Designing a nanobody against a bacterial DUF7336 domain-containing protein

Target sequence: MKYVYLLQHSYEYEYKGEIFDEIKIIGVFATKENAEKVIDKYNSLPGFKDHPLECFHIDKFEVDNISSWDEGFLKWEDAY

Starting nanobody: QVQLVESGGGSVQAGGSLRLSCAASGVIVRFDNMGWFRQAPGKQREFVAAINIDYGRTYYADSVKGRFTITRDNAKNTMYLQMDSLKPEDTAVYYCNAKREIALFRYKSYWGQGTQVTVSS

The site spans several target strands, which carry acidic E12, E14, D21 and D59 alongside hydrophobic I19 and F61. The binder's CDR3 loop lies against these strands, CDR1 pairs with the backbone of target G17 and I19, and CDR2 touches target W69 in a loop.

None of these binders has been made or tested; structures and outcomes alike are predictions. Each design applies one or more swaps to the parent, the best design so far. Numbering is sequential along each chain, not by an antibody scheme, and residues belong to the binder unless marked as the target's.

Problem 1. Will R100P let the binder engage the target more strongly?

Solution. No, it is predicted to engage far less strongly. In CDR3, R100 forms salt bridges with target E12 and D21. Proline removes the charge and restricts the backbone, either of which may explain why no reliable complex emerges.

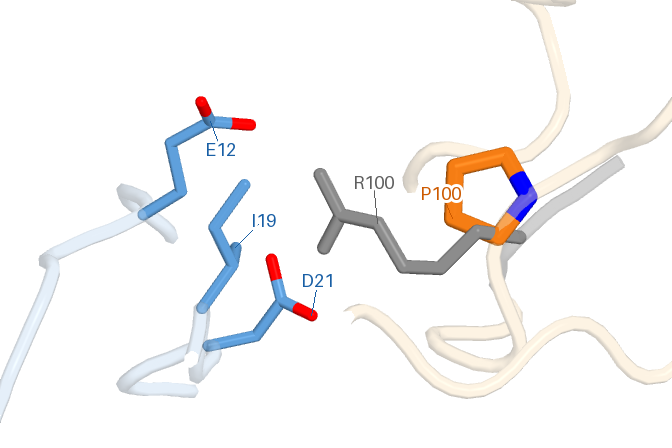
R100P laid onto the parent's pose, with the old side chain gray, the new one orange, and target E12, I19 and D21 blue. Only one of the repeated predictions is pictured each time, with dashes for its possible hydrogen bonds; the description keeps to bonds found in a majority of the models.

Problem 2. What's Y55W likely to do to binding?

Solution. Likely nothing, by the prediction, so the parent stays. Y55 in CDR2 rests against target W69, while tryptophan finds no lasting contact. That packing seems to contribute little here.

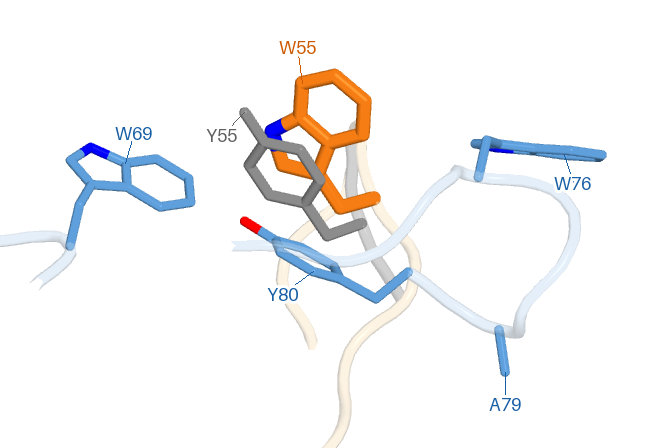
Y55W with target W69, W76, A79 and Y80.

Problem 3. Tell me whether N33K leaves the binder binding better or worse than the parent.

Solution. Better, as predicted, and this becomes the parent. N33 in CDR1 has no steady partner, whereas lysine lies against target A79 and Y80 and hydrogen-bonds to the backbone of the former. Its reach seems to secure the target's C-terminal tail: G35 and A50 also gain contact with target Y80, and F37 with target W76.

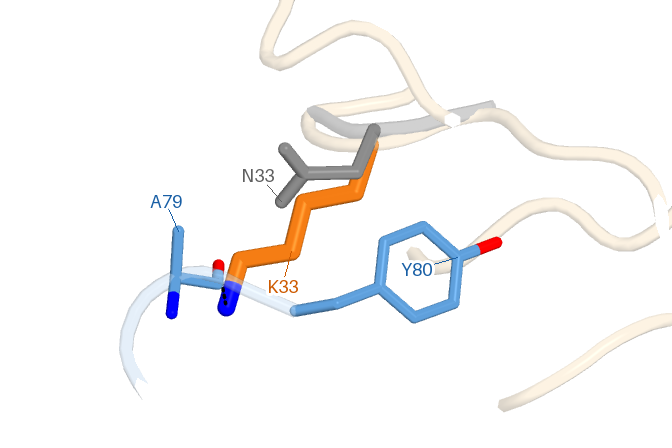
N33K with target A79 and Y80, the old binder laid onto the new pose.

Problem 4. How would K33M/K99V/R106S change the interaction?

Solution. It would greatly weaken the predicted interaction, leaving no credible pose. In the parent, both lysines hydrogen-bond to the tail's backbone, and R106 in CDR3 touches target H57 and pairs with target D59. Losing three positive charges probably suits this acidic target poorly, but no single swap can be blamed.

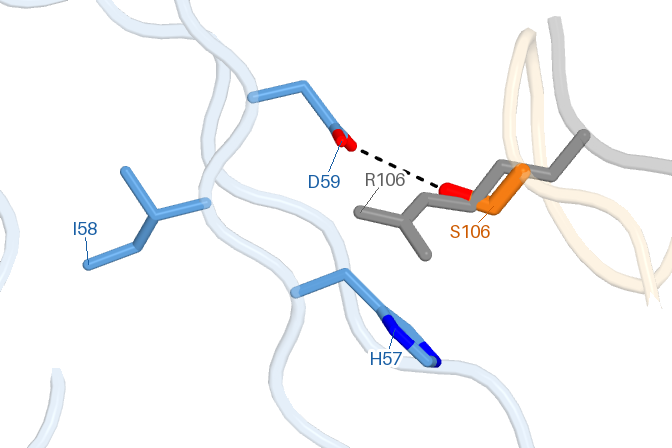
R106S with target H57, I58 and D59.

Problem 5. Give me a call on M34I/G56D/E101P: keep, cut, or indifferent?

Solution. Keep; predicted binding improves, and all three enter the parent. Their own contacts do not explain why: before and after, 34 grazes target Y80, 101 grazes target D21, and 56 has no steady partner. Elsewhere, N52 gains a hydrogen bond to the backbone of target A79 and Y55 settles against target W69, so the effect may be indirect.

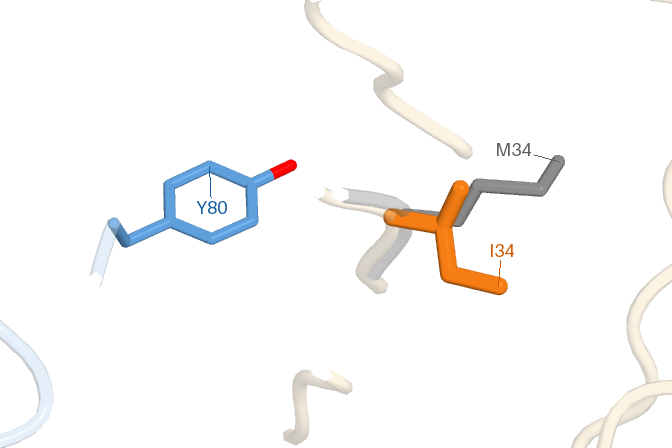
M34I with target Y80.

Problem 6. Will V27S/I53F/Y55V let the binder engage the target more strongly?

Solution. Yes, more strongly in the prediction, making this the parent. In CDR1, S27 keeps valine's contact with target I19 but trades packing against target E14 and E18 for a hydrogen bond to the former. V55 touches target F73 as well as W69, position 53 still has no steady contact, and F37 leaves target W76. The design alone cannot say which swap helps.

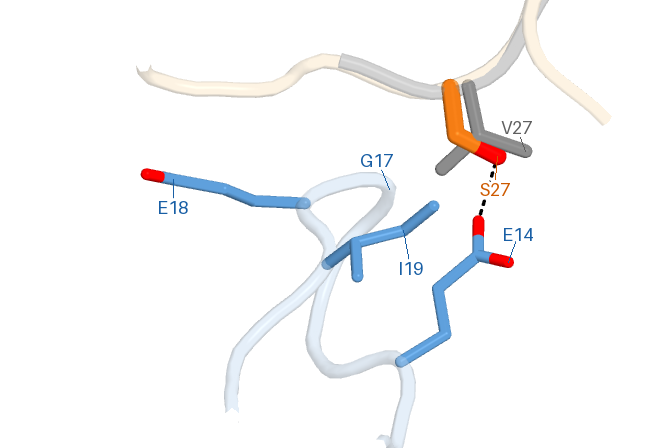
V27S with target E14, G17, E18 and I19.

Problem 7. What's R30F/K33I/N97M likely to do to binding?

Solution. Likely diminish it sharply, as no dependable complex is predicted. R30 forms a salt bridge with target E18, while K33 and N97 hydrogen-bond to the tail. Hydrophobic replacements cannot supply polar side-chain bonds, a plausible cause.

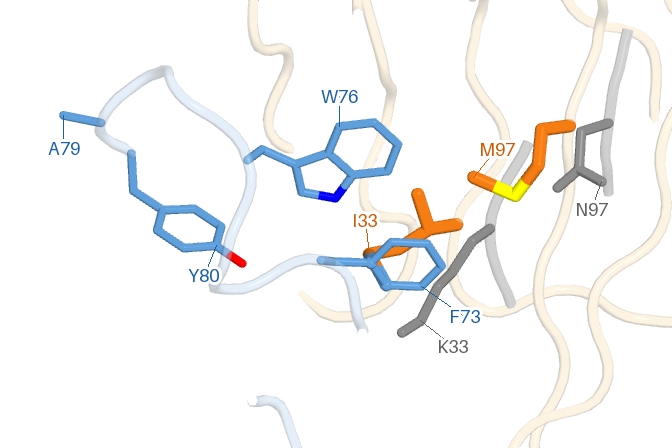
K33I/N97M with target F73, W76, A79 and Y80.

Problem 8. Tell me whether I102P leaves binding better or worse than the parent's.

Solution. Far worse as modelled, with no trustworthy placement. I102 in CDR3 leans on target D21 and hydrogen-bonds through its backbone to target S10. Proline lacks an amide hydrogen and probably disrupts this pairing, although it is accepted next door at 101.

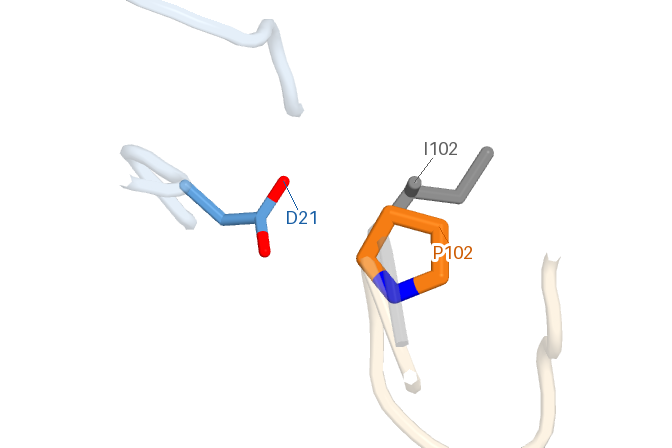
I102P with target D21.

Problem 9. How would S27V/K33L/R57K change the interaction?

Solution. It is predicted to weaken it greatly. V27 still touches target E14 and I19, and position 57 exchanges packing against target F73 for a salt bridge with target E71. Leucine at 33 loses the tail, as do G35, A50 and N52, which may outweigh the new bridge.

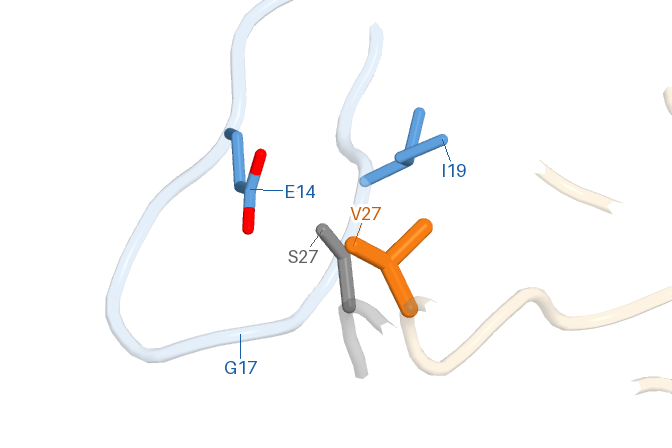
S27V with target E14, G17 and I19.

Problem 10. Give me a call on N52R/R106N/K108T: keep, cut, or indifferent?

Solution. Cut; computed binding worsens greatly, and the pose is uncertain. The swaps remove CDR3's salt bridges from R106 to target D59 and K108 to target E12, and put a long arginine where N52 meets target A79. Lost charge pairing and crowding could both contribute.

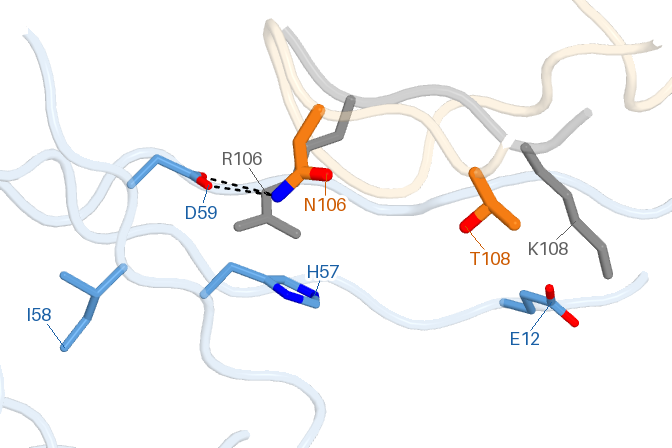
R106N/K108T with target E12, H57, I58 and D59.

Problem 11. Will I28T let the binder engage the target more strongly?

Solution. No, predicted binding is about as strong, and the parent stays. Both residues touch target E18 and make backbone-to-backbone hydrogen bonds with target G17 and I19. Threonine, branched like isoleucine, presumably supports the same backbone shape.

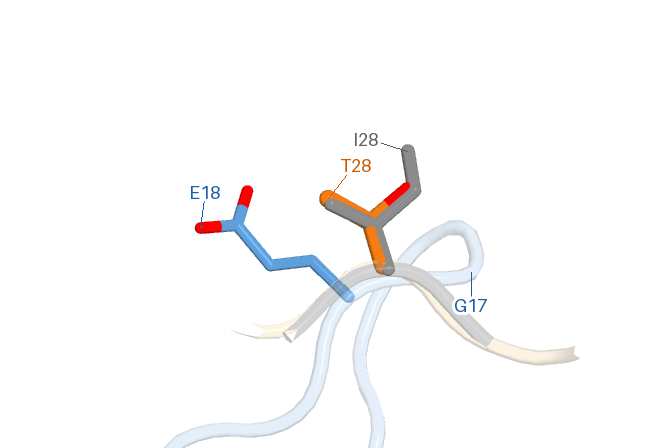
I28T with target G17 and E18.

Problem 12. What's Y59A likely to do to binding?

Solution. It is expected to diminish it greatly. Y59 in CDR2 hydrogen-bonds to the backbone of target F73 and nestles among target F73, L74, K75, W76 and A79. Alanine keeps none of this, the pose shifts, and K33 loses the tail, suggesting that the tyrosine anchors this side of the interface.

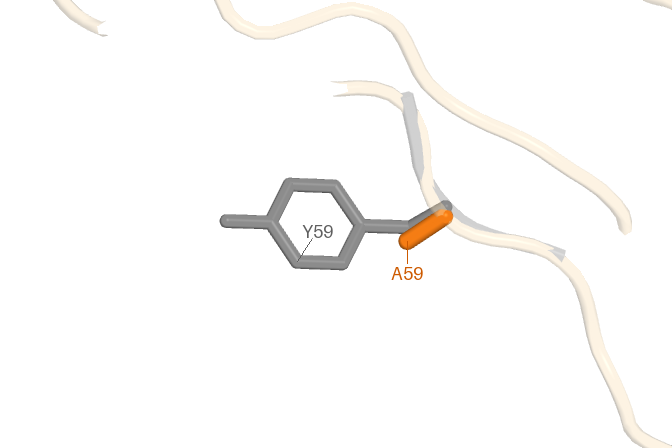
Y59A, the old binder laid onto the new pose, with no target residue near enough to draw.

Problem 13. Tell me whether I28Y/N97F/A98W leaves binding better or worse than the parent's.

Solution. Far worse by prediction, without a convincing complex. In the parent, I28 pairs with target G17 and I19, N97 hydrogen-bonds to target Y80, and A98 just brushes that tyrosine. The aromatic replacements may be too bulky, though their effects cannot be separated.

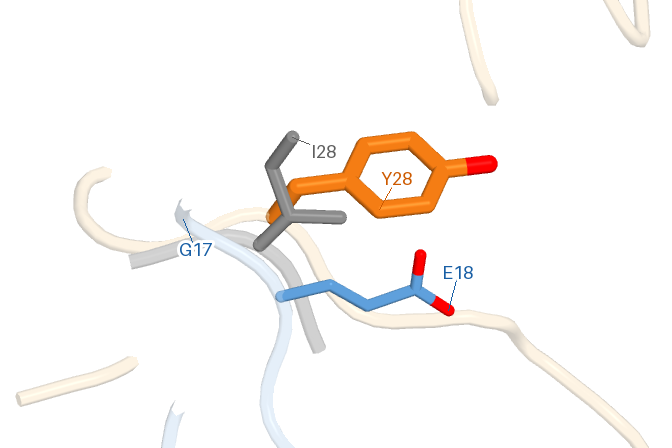
I28Y with target G17 and E18.

Problem 14. How would A50V/R57S/F105W change the interaction?

Solution. It would weaken the modelled interaction severely. In CDR2, position 50 loses target Y80 and 57 loses target F73, while K33 also releases the tail. In CDR3, W105 keeps target F61, but contact with target L6 passes to L104. The lost hold on the tail is a possible cause.

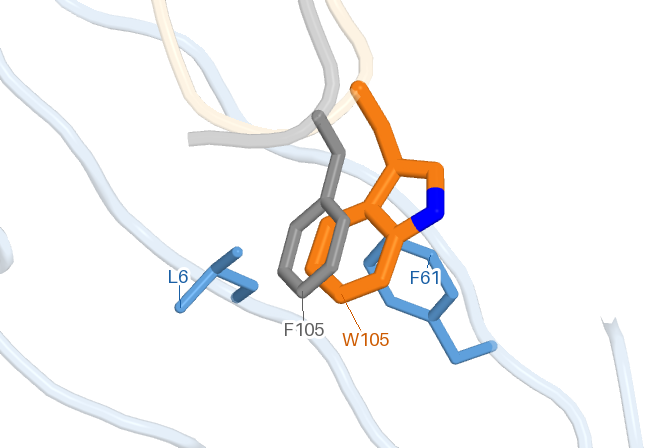
F105W with target L6 and F61.

Problem 15. Give me a call on G35N: keep, cut, or indifferent?

Solution. Cut; predicted binding falls steeply. The backbone of G35 hydrogen-bonds to target Y80. With asparagine that bond disappears, K33 and A50 stop packing against the same tyrosine, and N52 loses its bond to target A79. Glycine probably leaves room that the target's last residue needs.

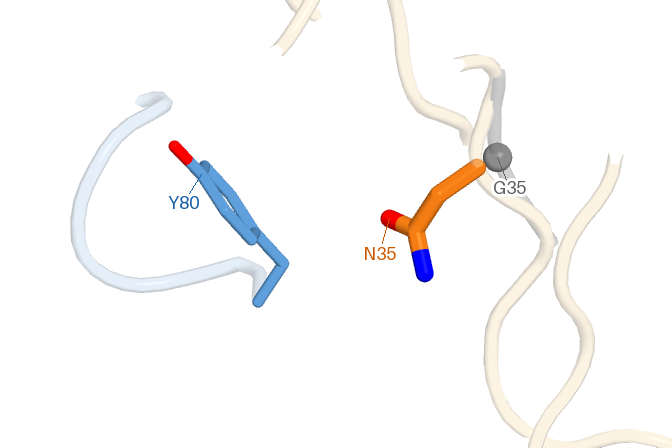
G35N with target Y80.

Problem 16. Will I28K/K33M/A98I let the binder engage the target more strongly?

Solution. No, far less strongly as computed. K28 preserves isoleucine's contacts, but M33 touches target W76 in place of A79 and Y80, and positions 50, 52 and 98 lose their tail contacts. This points toward the swaps at 33 or 98 without isolating either.

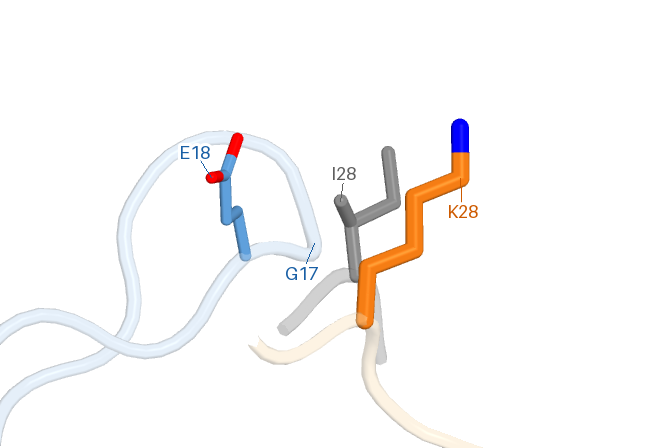
I28K with target G17 and E18.

Problem 17. What's S27V likely to do to binding?

Solution. Likely nothing; predicted binding is level and the parent stays. Valine replaces the hydrogen bond to target E14 with packing and still touches target I19. This suggests that the gain in design 6 and the loss in design 9 come mainly from their other swaps.

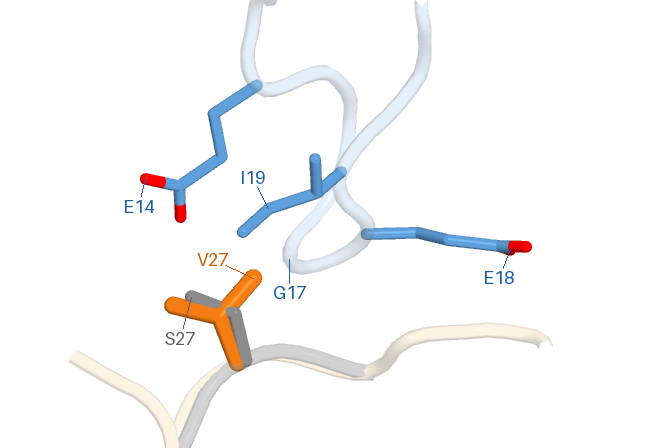
S27V with target E14, G17, E18 and I19.

Problem 18. Tell me whether K33D/I34M/V55Y leaves binding better or worse than the parent's.

Solution. Far worse in the prediction. Positions 33, 34, 35 and 50 lose the tail, framework F47 loses target W76, and position 55 moves from target W69 and F73 to target L74 and K75. Short, negative aspartate plausibly suits the acidic tail poorly, though the two reversions may share the blame.

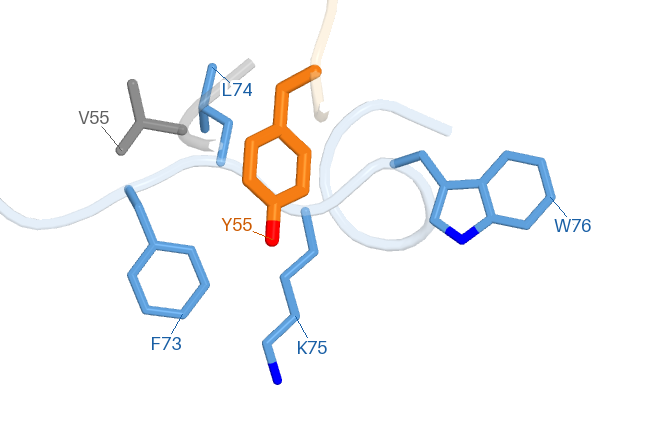
V55Y with target F73, L74, K75 and W76, the old binder laid onto the new pose.

The best overall is design 6, which carries V27S/N33K/M34I/I53F/Y55V/G56D/E101P. It is predicted to bind far better than the start, with a confidently modelled interface.

Final sequence: QVQLVESGGGSVQAGGSLRLSCAASGSIVRFDKIGWFRQAPGKQREFVAAINFDVDRTYYADSVKGRFTITRDNAKNTMYLQMDSLKPEDTAVYYCNAKRPIALFRYKSYWGQGTQVTVSS

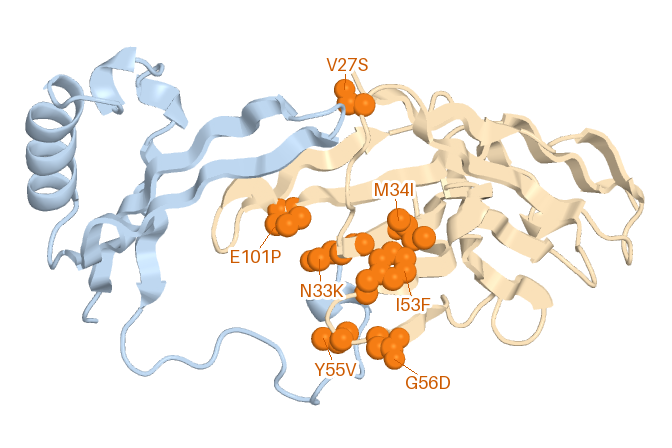
The final complex, with the target pale blue, the binder pale orange, and side chains that differ from the start as orange spheres.

Along the target's strands, the predictions favor positive side chains facing acids: R100 against target E12 and D21, with R30, R106 and K108 also forming salt bridges, though those three are changed only alongside other swaps. The backbones of 28, 102 and 104 supply hydrogen bonds, and F105 covers hydrophobic target L6 and F61. There is some freedom at 27, which takes serine or valine, and at 28, which takes isoleucine or threonine.

Toward the target's C terminus, the predictions favor a long hydrogen-bond donor, lysine, at 33, tyrosine at 59 and glycine at 35. Small A50 and A98 and polar N52, N97 and K99 complete the surroundings of target A79 and Y80, although the evidence for each comes from combined swaps. The predictions argue against proline at 100 or 102, stripping positive charge from the interface, replacing K33, shrinking Y59 to alanine, and crowding the space that holds target Y80.